The target is a bacterial addiction module toxin of the HicA family.

Target sequence: MPPVPVLKPREVIKAFERLGWEVARQRGSHIILTRRGHLATPSVPDHPEVARGTLRSLIARAGITVDEFLKTLEK

Starting binder sequence: MLENITREELEDILIFMSIVKNAYYEARERGGDVGEEVRRTYERELSEMSERIRRLYRKYRRFFYRLFYARR

Co-folded model of the target and the binder:
């Protein structure tokens, strides 16, 4: 099982944006991402850091692998 | 089938469930009172949804839970 890093919300959002999601709105302390034609709406907590369990859950709901997500972090 | 839920209502419920799930992992990472944080988040987010959405969620909670975790 590949390790999931501790990332800041902006880093998580940027990775999802590279995969085709867009910031749609903010709901309280959460930034909601949407992608046309996709049911998943990752809700990124606007905290100093995003917990590893949260990130793993967001990746899973998005229907992608951790490996695919991690590749987006490479510039 | 469920009462005529709209796409927007379904999205709101799924987002609500996602936010509550995040509260669990966020609190667990910090080593705090996970149960209290999840409960507080649950109650806050539920109260901010429309009365119709709250009723739909409470009445059909098993269905939404299954849908949210459909990836087995």
């Amino acid at each position: 099982m590949p390790p999931v890093p501790v990332l800041k919300p902006r880093e998580v959002i940027k990775a999802f944006e590279r995969l085709g999601w867009e910031v749609a709105r903010q709901r309280g302390s959460h930034i909601i991402l949407t992608r046309r034609g996709h049911l998943a709406t990752p809700s990124v907590p606007d905290h100093p850091e995003v917990a590893r369990g949260t990130l793993r859950s967001l990746i899973a709901r998005a229907g992608i692998t951790v490996d695919e997500f991690l590749k987006t972090l490479e510039k | 089938m469920l009462e005529n839920i709209t796409r927007e209502e379904l999205e709101d419920i799924l987002i609500f469930m996602s936010i509550v799930k995040n509260a669990y992992y966020e609190a667990r990472e910090r080593g705090g009172d996970v149960g209290e944080e999840v409960r507080r988040t649950y109650e806050r987010e539920l109260s901010e949804m429309s009365e119709r959405i709250r009723r739909l969620y409470r009445k059909y909670r098993r269905f939404f839970y299954r849908l949210f975790y459909a990836r087995r």

Every structure and outcome here reflects how a prediction model sees the interface, and none was measured in a lab.

## Candidate 1

S18A/K21R is predicted to be harmful, so the starting binder remains the working design. Binder Ser18 only grazes target Ser43 and Leu58, and alanine keeps just the Ser43 contact. Arg21 still rests against target Ser57 but loses the hydrogen bond that lysine makes there, which may account for the setback.

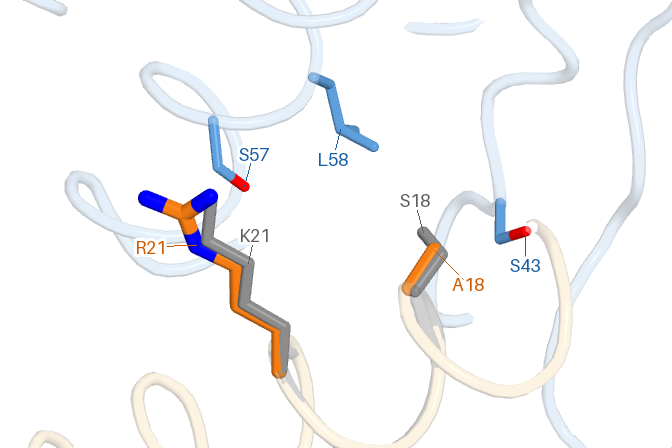
S18A/K21R beside target Ser43, Ser57 and Leu58, with old side chains in gray, new ones in orange and target residues in blue. Throughout, dashed lines are the polar contacts of just the one model drawn; a bond that most other predictions lack is treated as absent in the text.

## Candidate 2

S18E/N22H is predicted to be harmless, but brings no gain and is not kept. Glu18 forms hydrogen bonds to target Ser43, including its backbone. His22 gives up asparagine's bonds to target His30 and Ser43 and bonds to Ser57 instead. Binder Lys21 leaves that serine and sits near the like charge of target Arg61. Gains and losses appear to cancel.

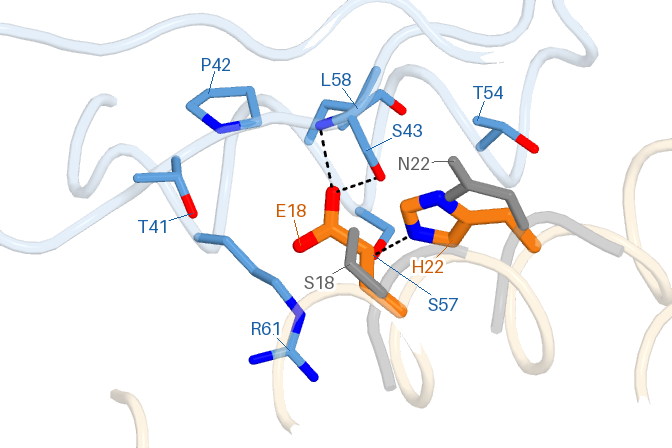
S18E/N22H with target Thr41, Pro42, Ser43, Thr54, Ser57, Leu58 and Arg61.

## Candidate 3

For V34I/G35R, the prediction is neutral, and the working design stays. Both positions lie in the binder's second helix and have no steady contact with the target before or after mutation, which probably explains the indifference.

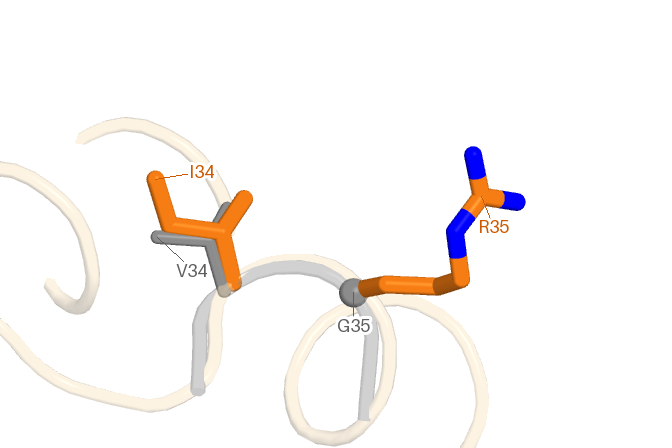
V34I/G35R, with no target residue near enough to draw.

## Candidate 4

R30N/E43R is predicted to be harmful and is dropped. Arg30, in the binder's first helix, hydrogen-bonds to target His47, while the shorter asparagine makes no lasting contact. Binder position 43 stays off the target in both forms. The lost bond is the visible change, though the charge reversal at 43 could also matter.

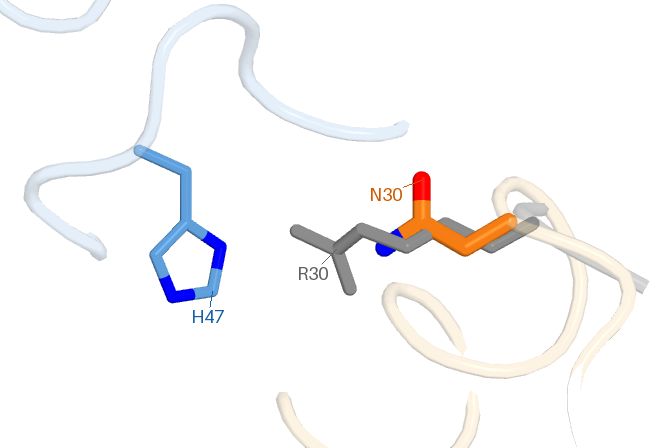
R30N next to target His47.

## Candidate 5

The prediction for I15Y/S18Y/E45W is strongly harmful. In the working design, Ile15 lies against target Arg27 and Ile32, and binder Glu45 forms a salt bridge with that arginine. The candidate cannot be placed reliably on the target, so its contacts are unknown. Three added aromatic side chains may crowd the interface, and tryptophan cannot supply glutamate's charge.

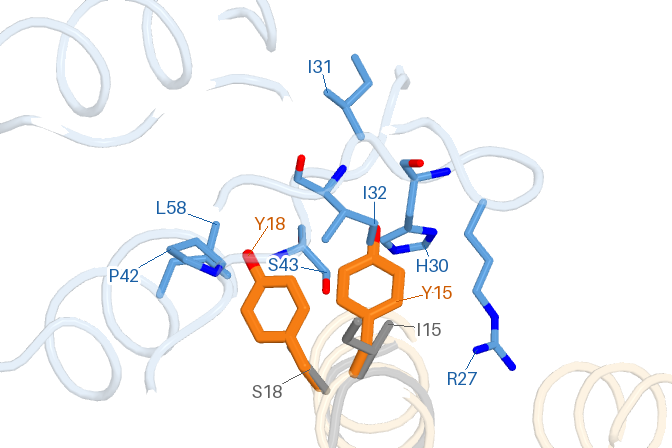
I15Y/S18Y laid onto the working design's pose, with target Arg27, His30, Ile31, Ile32, Pro42, Ser43 and Leu58.

## Candidate 6

E11D/Y25W/R30K is set aside, as it is predicted to be harmful. Asp11, a carbon shorter than glutamate, loses the salt bridge to target Arg25, and Lys30 does not keep the hydrogen bond to target His47. Trp25 covers target Gly53 and Thr54 as tyrosine does. The polar losses seem to outweigh a new bond from binder Glu29 to the backbone of target Arg52.

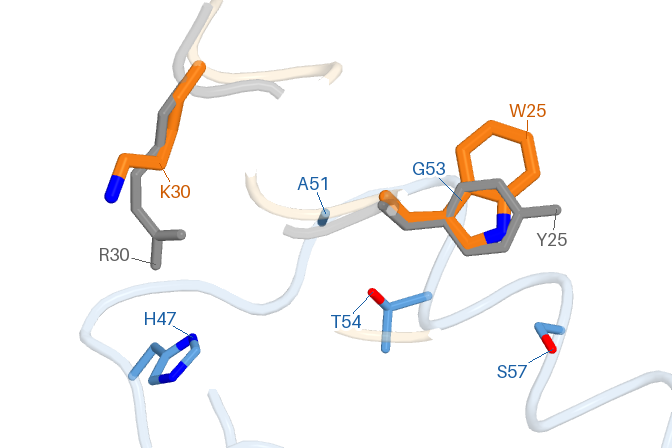
Y25W/R30K with target His47, Ala51, Gly53, Thr54 and Ser57.

## Candidate 7

S18Q/R72Q is predicted to be helpful, and both mutations enter the working design. Where serine hardly reaches the target, Gln18 fits against target Ser43 and Leu58 and hydrogen-bonds to Ser57. Gln72, at the binder's tail, only brushes target Ala60 and Arg61. Filling the gap at 18 with a longer polar side chain is the likelier cause, although the two mutations are not separated here.

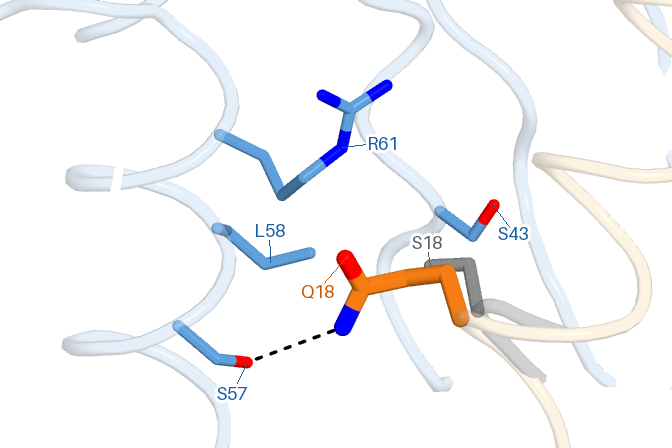
S18Q among target Ser43, Ser57, Leu58 and Arg61.

## Candidate 8

L10I/K21E/Y25F is predicted to be helpful and is carried forward whole. Binder Lys21 by now only leans on target Ser57, whereas Glu21 also hydrogen-bonds to it, and its negative charge may better suit nearby target Arg61. Phe25 keeps the ring on target Gly53 and Thr54 and adds Ser57. Binder Tyr69 gains contact with target Arg61, while Ile10, like leucine, just skims target Leu39. No single mutation can take the credit.

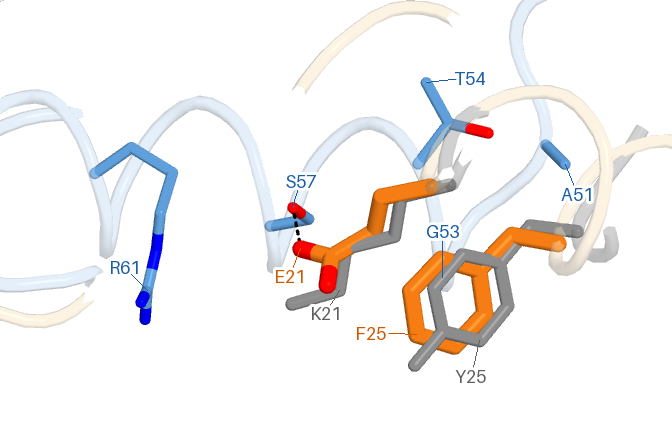
K21E/Y25F facing target Ala51, Gly53, Thr54, Ser57 and Arg61.

## Candidate 9

F16D/F25Y/L67M is predicted to be very harmful. Beforehand, binder Phe16 grazes target Arg27, Phe25 covers the target helix around Thr54, and binder Leu67 meets target Leu39. Afterwards there is no trustworthy pose to inspect. Tyr25 is compatible with the starting interface, so suspicion falls more on the other two mutations, which could disturb hydrophobic packing within the binder or against the target.

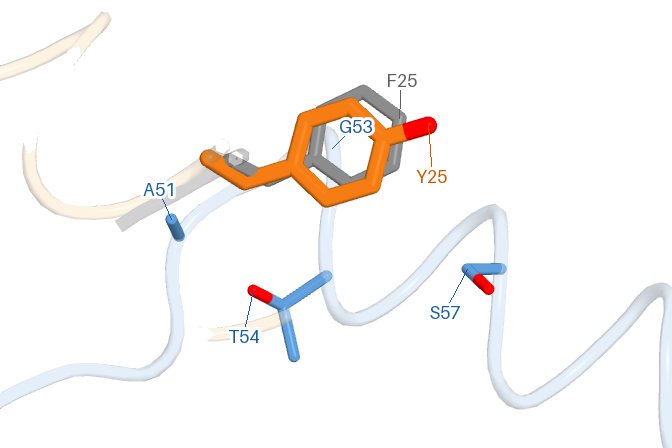
F25Y with target Ala51, Gly53, Thr54 and Ser57.

## Candidate 10

With E45D/A70Y, the predicted effect is harmful. Binder Glu45 reaches from the second helix to pair with target Arg27, but the shorter Asp45 hydrogen-bonds to target Ser29 instead. Tyr70 finds no steady partner, and binder Glu11 slips off target Thr41. The new hydrogen bonds are apparently a poor trade for the salt bridge.

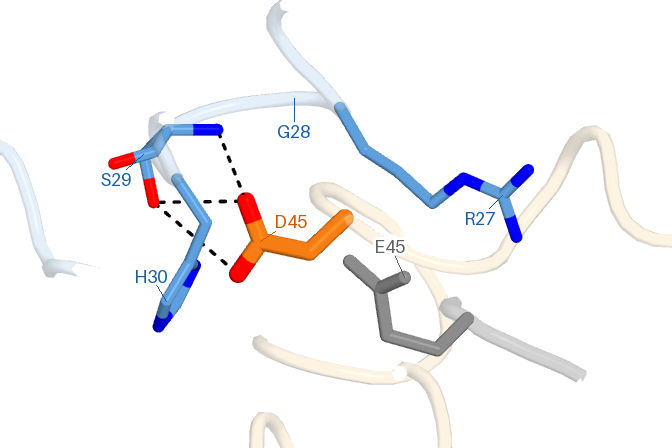
E45D with target Arg27, Gly28, Ser29 and His30, the old binder laid onto the new pose.

## Candidate 11

E21L/E26W/R71T is predicted to be harmful and is not adopted. Binder Glu26 hydrogen-bonds to target His47, Thr54 and the backbone of Ala51, whereas tryptophan merely lies against His47 and Pro48. Leu21 cannot keep the bond to target Ser57. Thr71 gains contact with target Arg61, and binder Asn22 adds a bond to target Thr54, but these seem too little to replace the lost network.

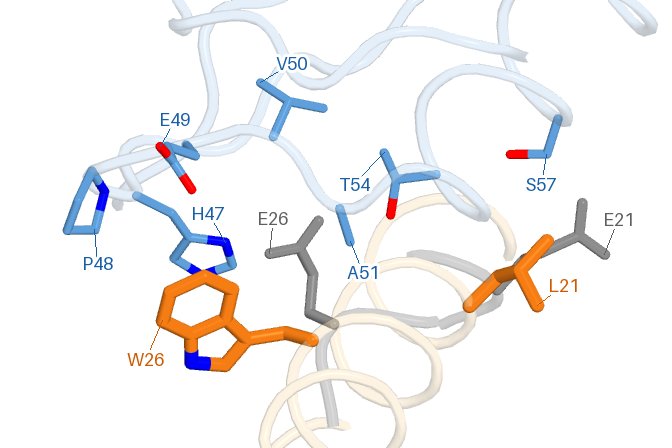
E21L/E26W near target His47, Pro48, Glu49, Val50, Ala51, Thr54 and Ser57.

## Candidate 12

Q18S/E21K, which restores two starting residues, is predicted to be severely harmful. Both positions lose their hydrogen bonds to target Ser57 and keep only glancing contacts, and binder Tyr69 comes away from target Arg61. Because the other adopted mutations are still present, this shows that Gln18 and Glu21 matter as a pair in the model, without dividing the effect between them.

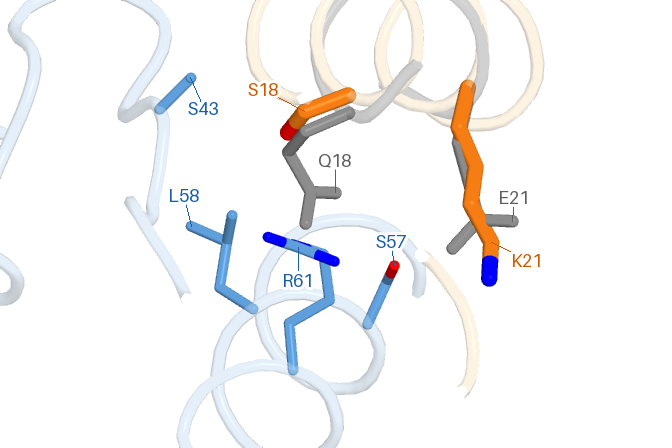
Q18S/E21K beside target Ser43, Ser57, Leu58 and Arg61.

## Candidate 13

R7Y/Q18Y comes out as harmful in the prediction. Tyr7 retains the hydrogen bond to the backbone of target His38 and adds contact with Leu39. Tyr18 spreads over target Thr41, Pro42, Ser43, Leu58 and Arg61 but lacks glutamine's bond to Ser57, and binder Ile15 loses touch with target Thr41. A well-placed polar group may be worth more here than broader coverage.

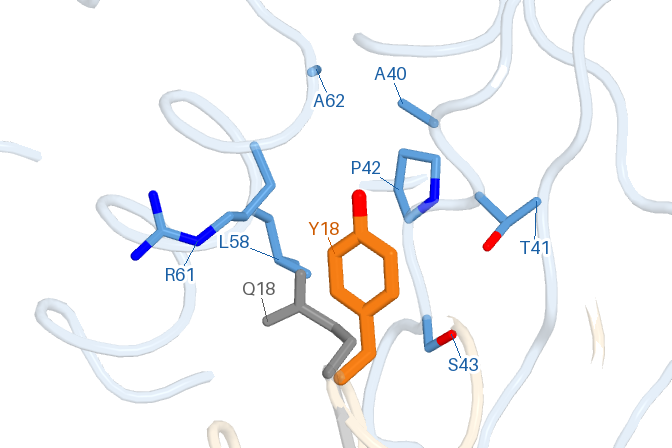
Q18Y with target Ala40, Thr41, Pro42, Ser43, Leu58, Arg61 and Ala62.

## Candidate 14

N22D/F68Y is predicted to be highly harmful. Tyr68 holds target Arg61 just as phenylalanine does. Asp22 keeps the bond to target His30 and adds one to Thr54, but loses the one to the Ser43 backbone, plausibly because aspartate lacks asparagine's hydrogen bond donor. Binder Glu26 also loses its bond to target His47, and binder Glu21 and Phe25 no longer sit snugly on target Ser57. The contacts point toward position 22, though it is not tested alone.

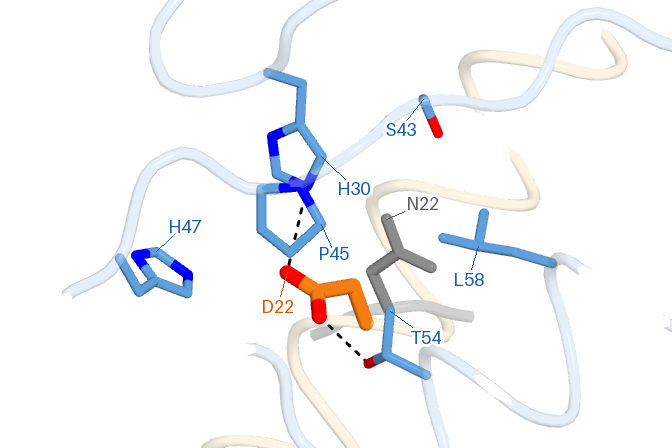
N22D among target His30, Ser43, Pro45, His47, Thr54 and Leu58.

## Candidate 15

D12W/E26R is predicted to be harmful, leaving the working design unchanged. Binder Asp12 forms salt bridges with target Arg25 and Arg27, while tryptophan only rests on Arg27. Arg26 still bonds to target His47, but not to Thr54 or the Ala51 backbone. Binder Glu11 picks up target Arg25 and binder Glu29 engages target Arg52, apparently without making up for the two missing acids.

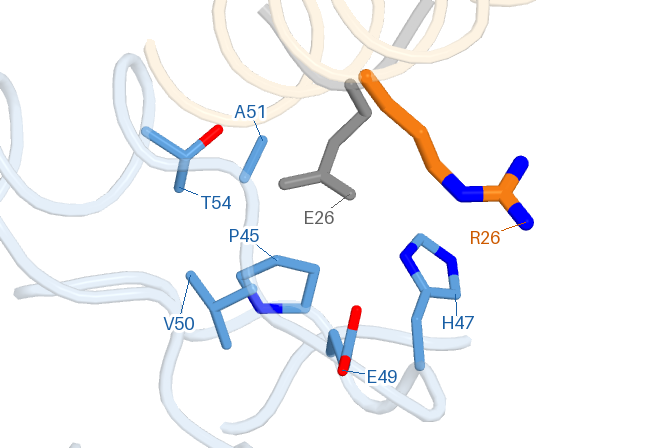
E26R with target Pro45, His47, Glu49, Val50, Ala51 and Thr54.

## Candidate 16

E11I/R71A is predicted to be harmless, though no better, and is not retained. In the working design, Glu11 touches target Thr41 but no longer has its starting salt bridge, so there may be little to lose. Ile11 exchanges that contact for one with target Leu39. Binder position 71 only skims target Gly63 either way.

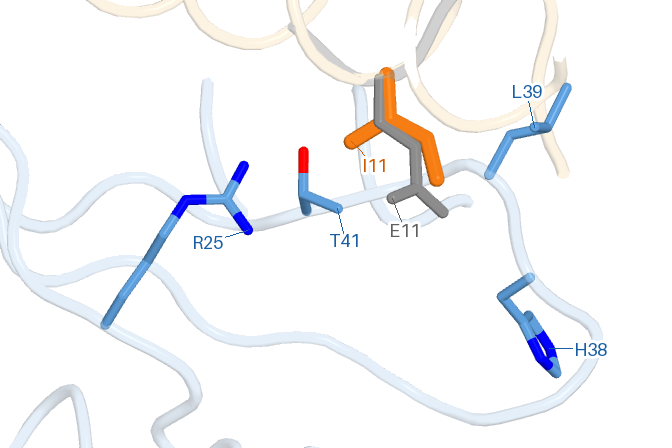
E11I near target Arg25, His38, Leu39 and Thr41.

## Candidate 17

The predicted effect of L2V/M17L/F25Y is neutral, so the working design stands. Binder positions 2 and 17 have no steady target contact, and Tyr25 covers target Gly53, Thr54 and Ser57 as phenylalanine does. Either ring seems to serve, which suggests that other mutations drive the results of candidates 8 and 9.

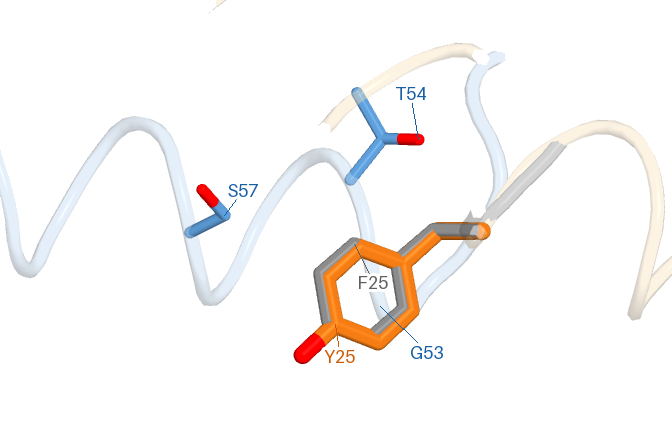
F25Y against target Gly53, Thr54 and Ser57.

## Candidate 18

E11Q/D12E is predicted to be helpful, and both mutations are kept. Gln11 stays on target Thr41 and now also nestles against Leu39 and hydrogen-bonds to its backbone. Glu12 preserves the salt bridges to target Arg25 and Arg27, and binder Ile10 settles onto target Leu39. The gain plausibly comes from a closer fit to this target loop, to which either mutation may contribute.

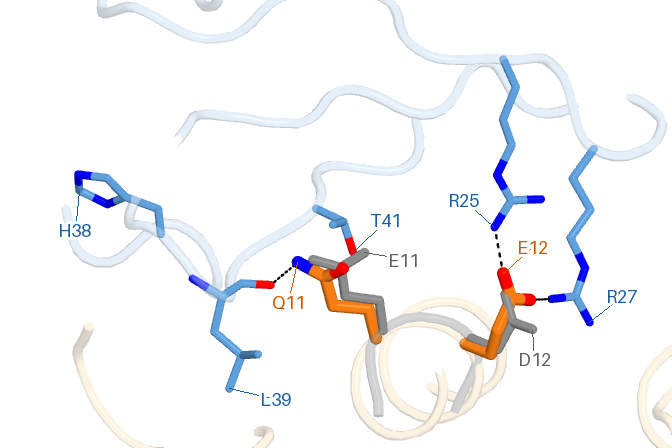
E11Q/D12E with target Arg25, Arg27, His38, Leu39 and Thr41.

## The resulting design

Candidate 18 is the best design overall, carrying L10I/E11Q/D12E/S18Q/K21E/Y25F/R72Q. It is predicted to be far better than the starting binder, and its interface is modelled with confidence.

Final sequence: MLENITREEIQEILIFMQIVENAYFEARERGGDVGEEVRRTYERELSEMSERIRRLYRKYRRFFYRLFYARQ

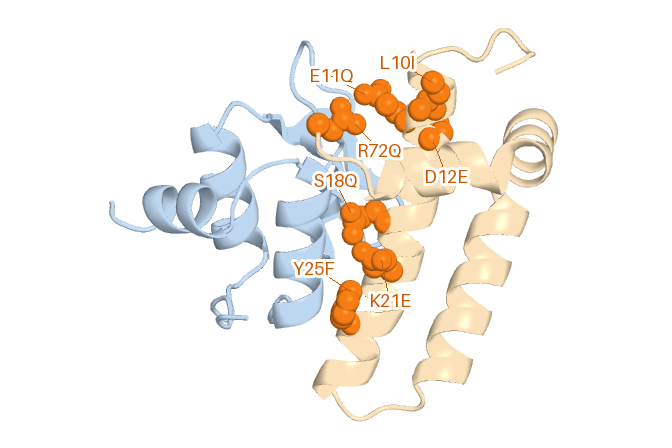
The whole final complex, with the target in pale blue, the binder in pale orange and side chains that differ from the start as orange spheres.

## What the target wants

The predictions favor a binder whose first helix carries most of the interface, with precisely matched polar side chains at its center. Binder Gln18 and Glu21 both bond to target Ser57. Binder Asn22 links target His30 and the Ser43 backbone, and binder Glu26 engages target His47, Ala51 and Thr54. Toward the helix's start, a neutral amide at 11 suits the backbone of target Leu39. Acids at binder positions 12 and 45 answer target Arg25 and Arg27, with glutamate's reach apparently preferred at 45.

Nonpolar packing surrounds these bonds. Phenylalanine or tyrosine at binder position 25 covers target Gly53 and Thr54. Binder Ile10, Leu14 and Leu67 gather around target Leu39, binder Ile15 and Ile19 lie on the target's strands, and binder Phe68 and Tyr69 meet target Arg61.

Since every candidate combines mutations, advice on single positions is an inference. The predictions disfavor returning to serine at 18 with lysine at 21, placing aspartate at 22, and removing the acids at 12, 26 or 45. They also discourage bulky aromatics at 15, 18 and 26, even where a ring touches more of the target.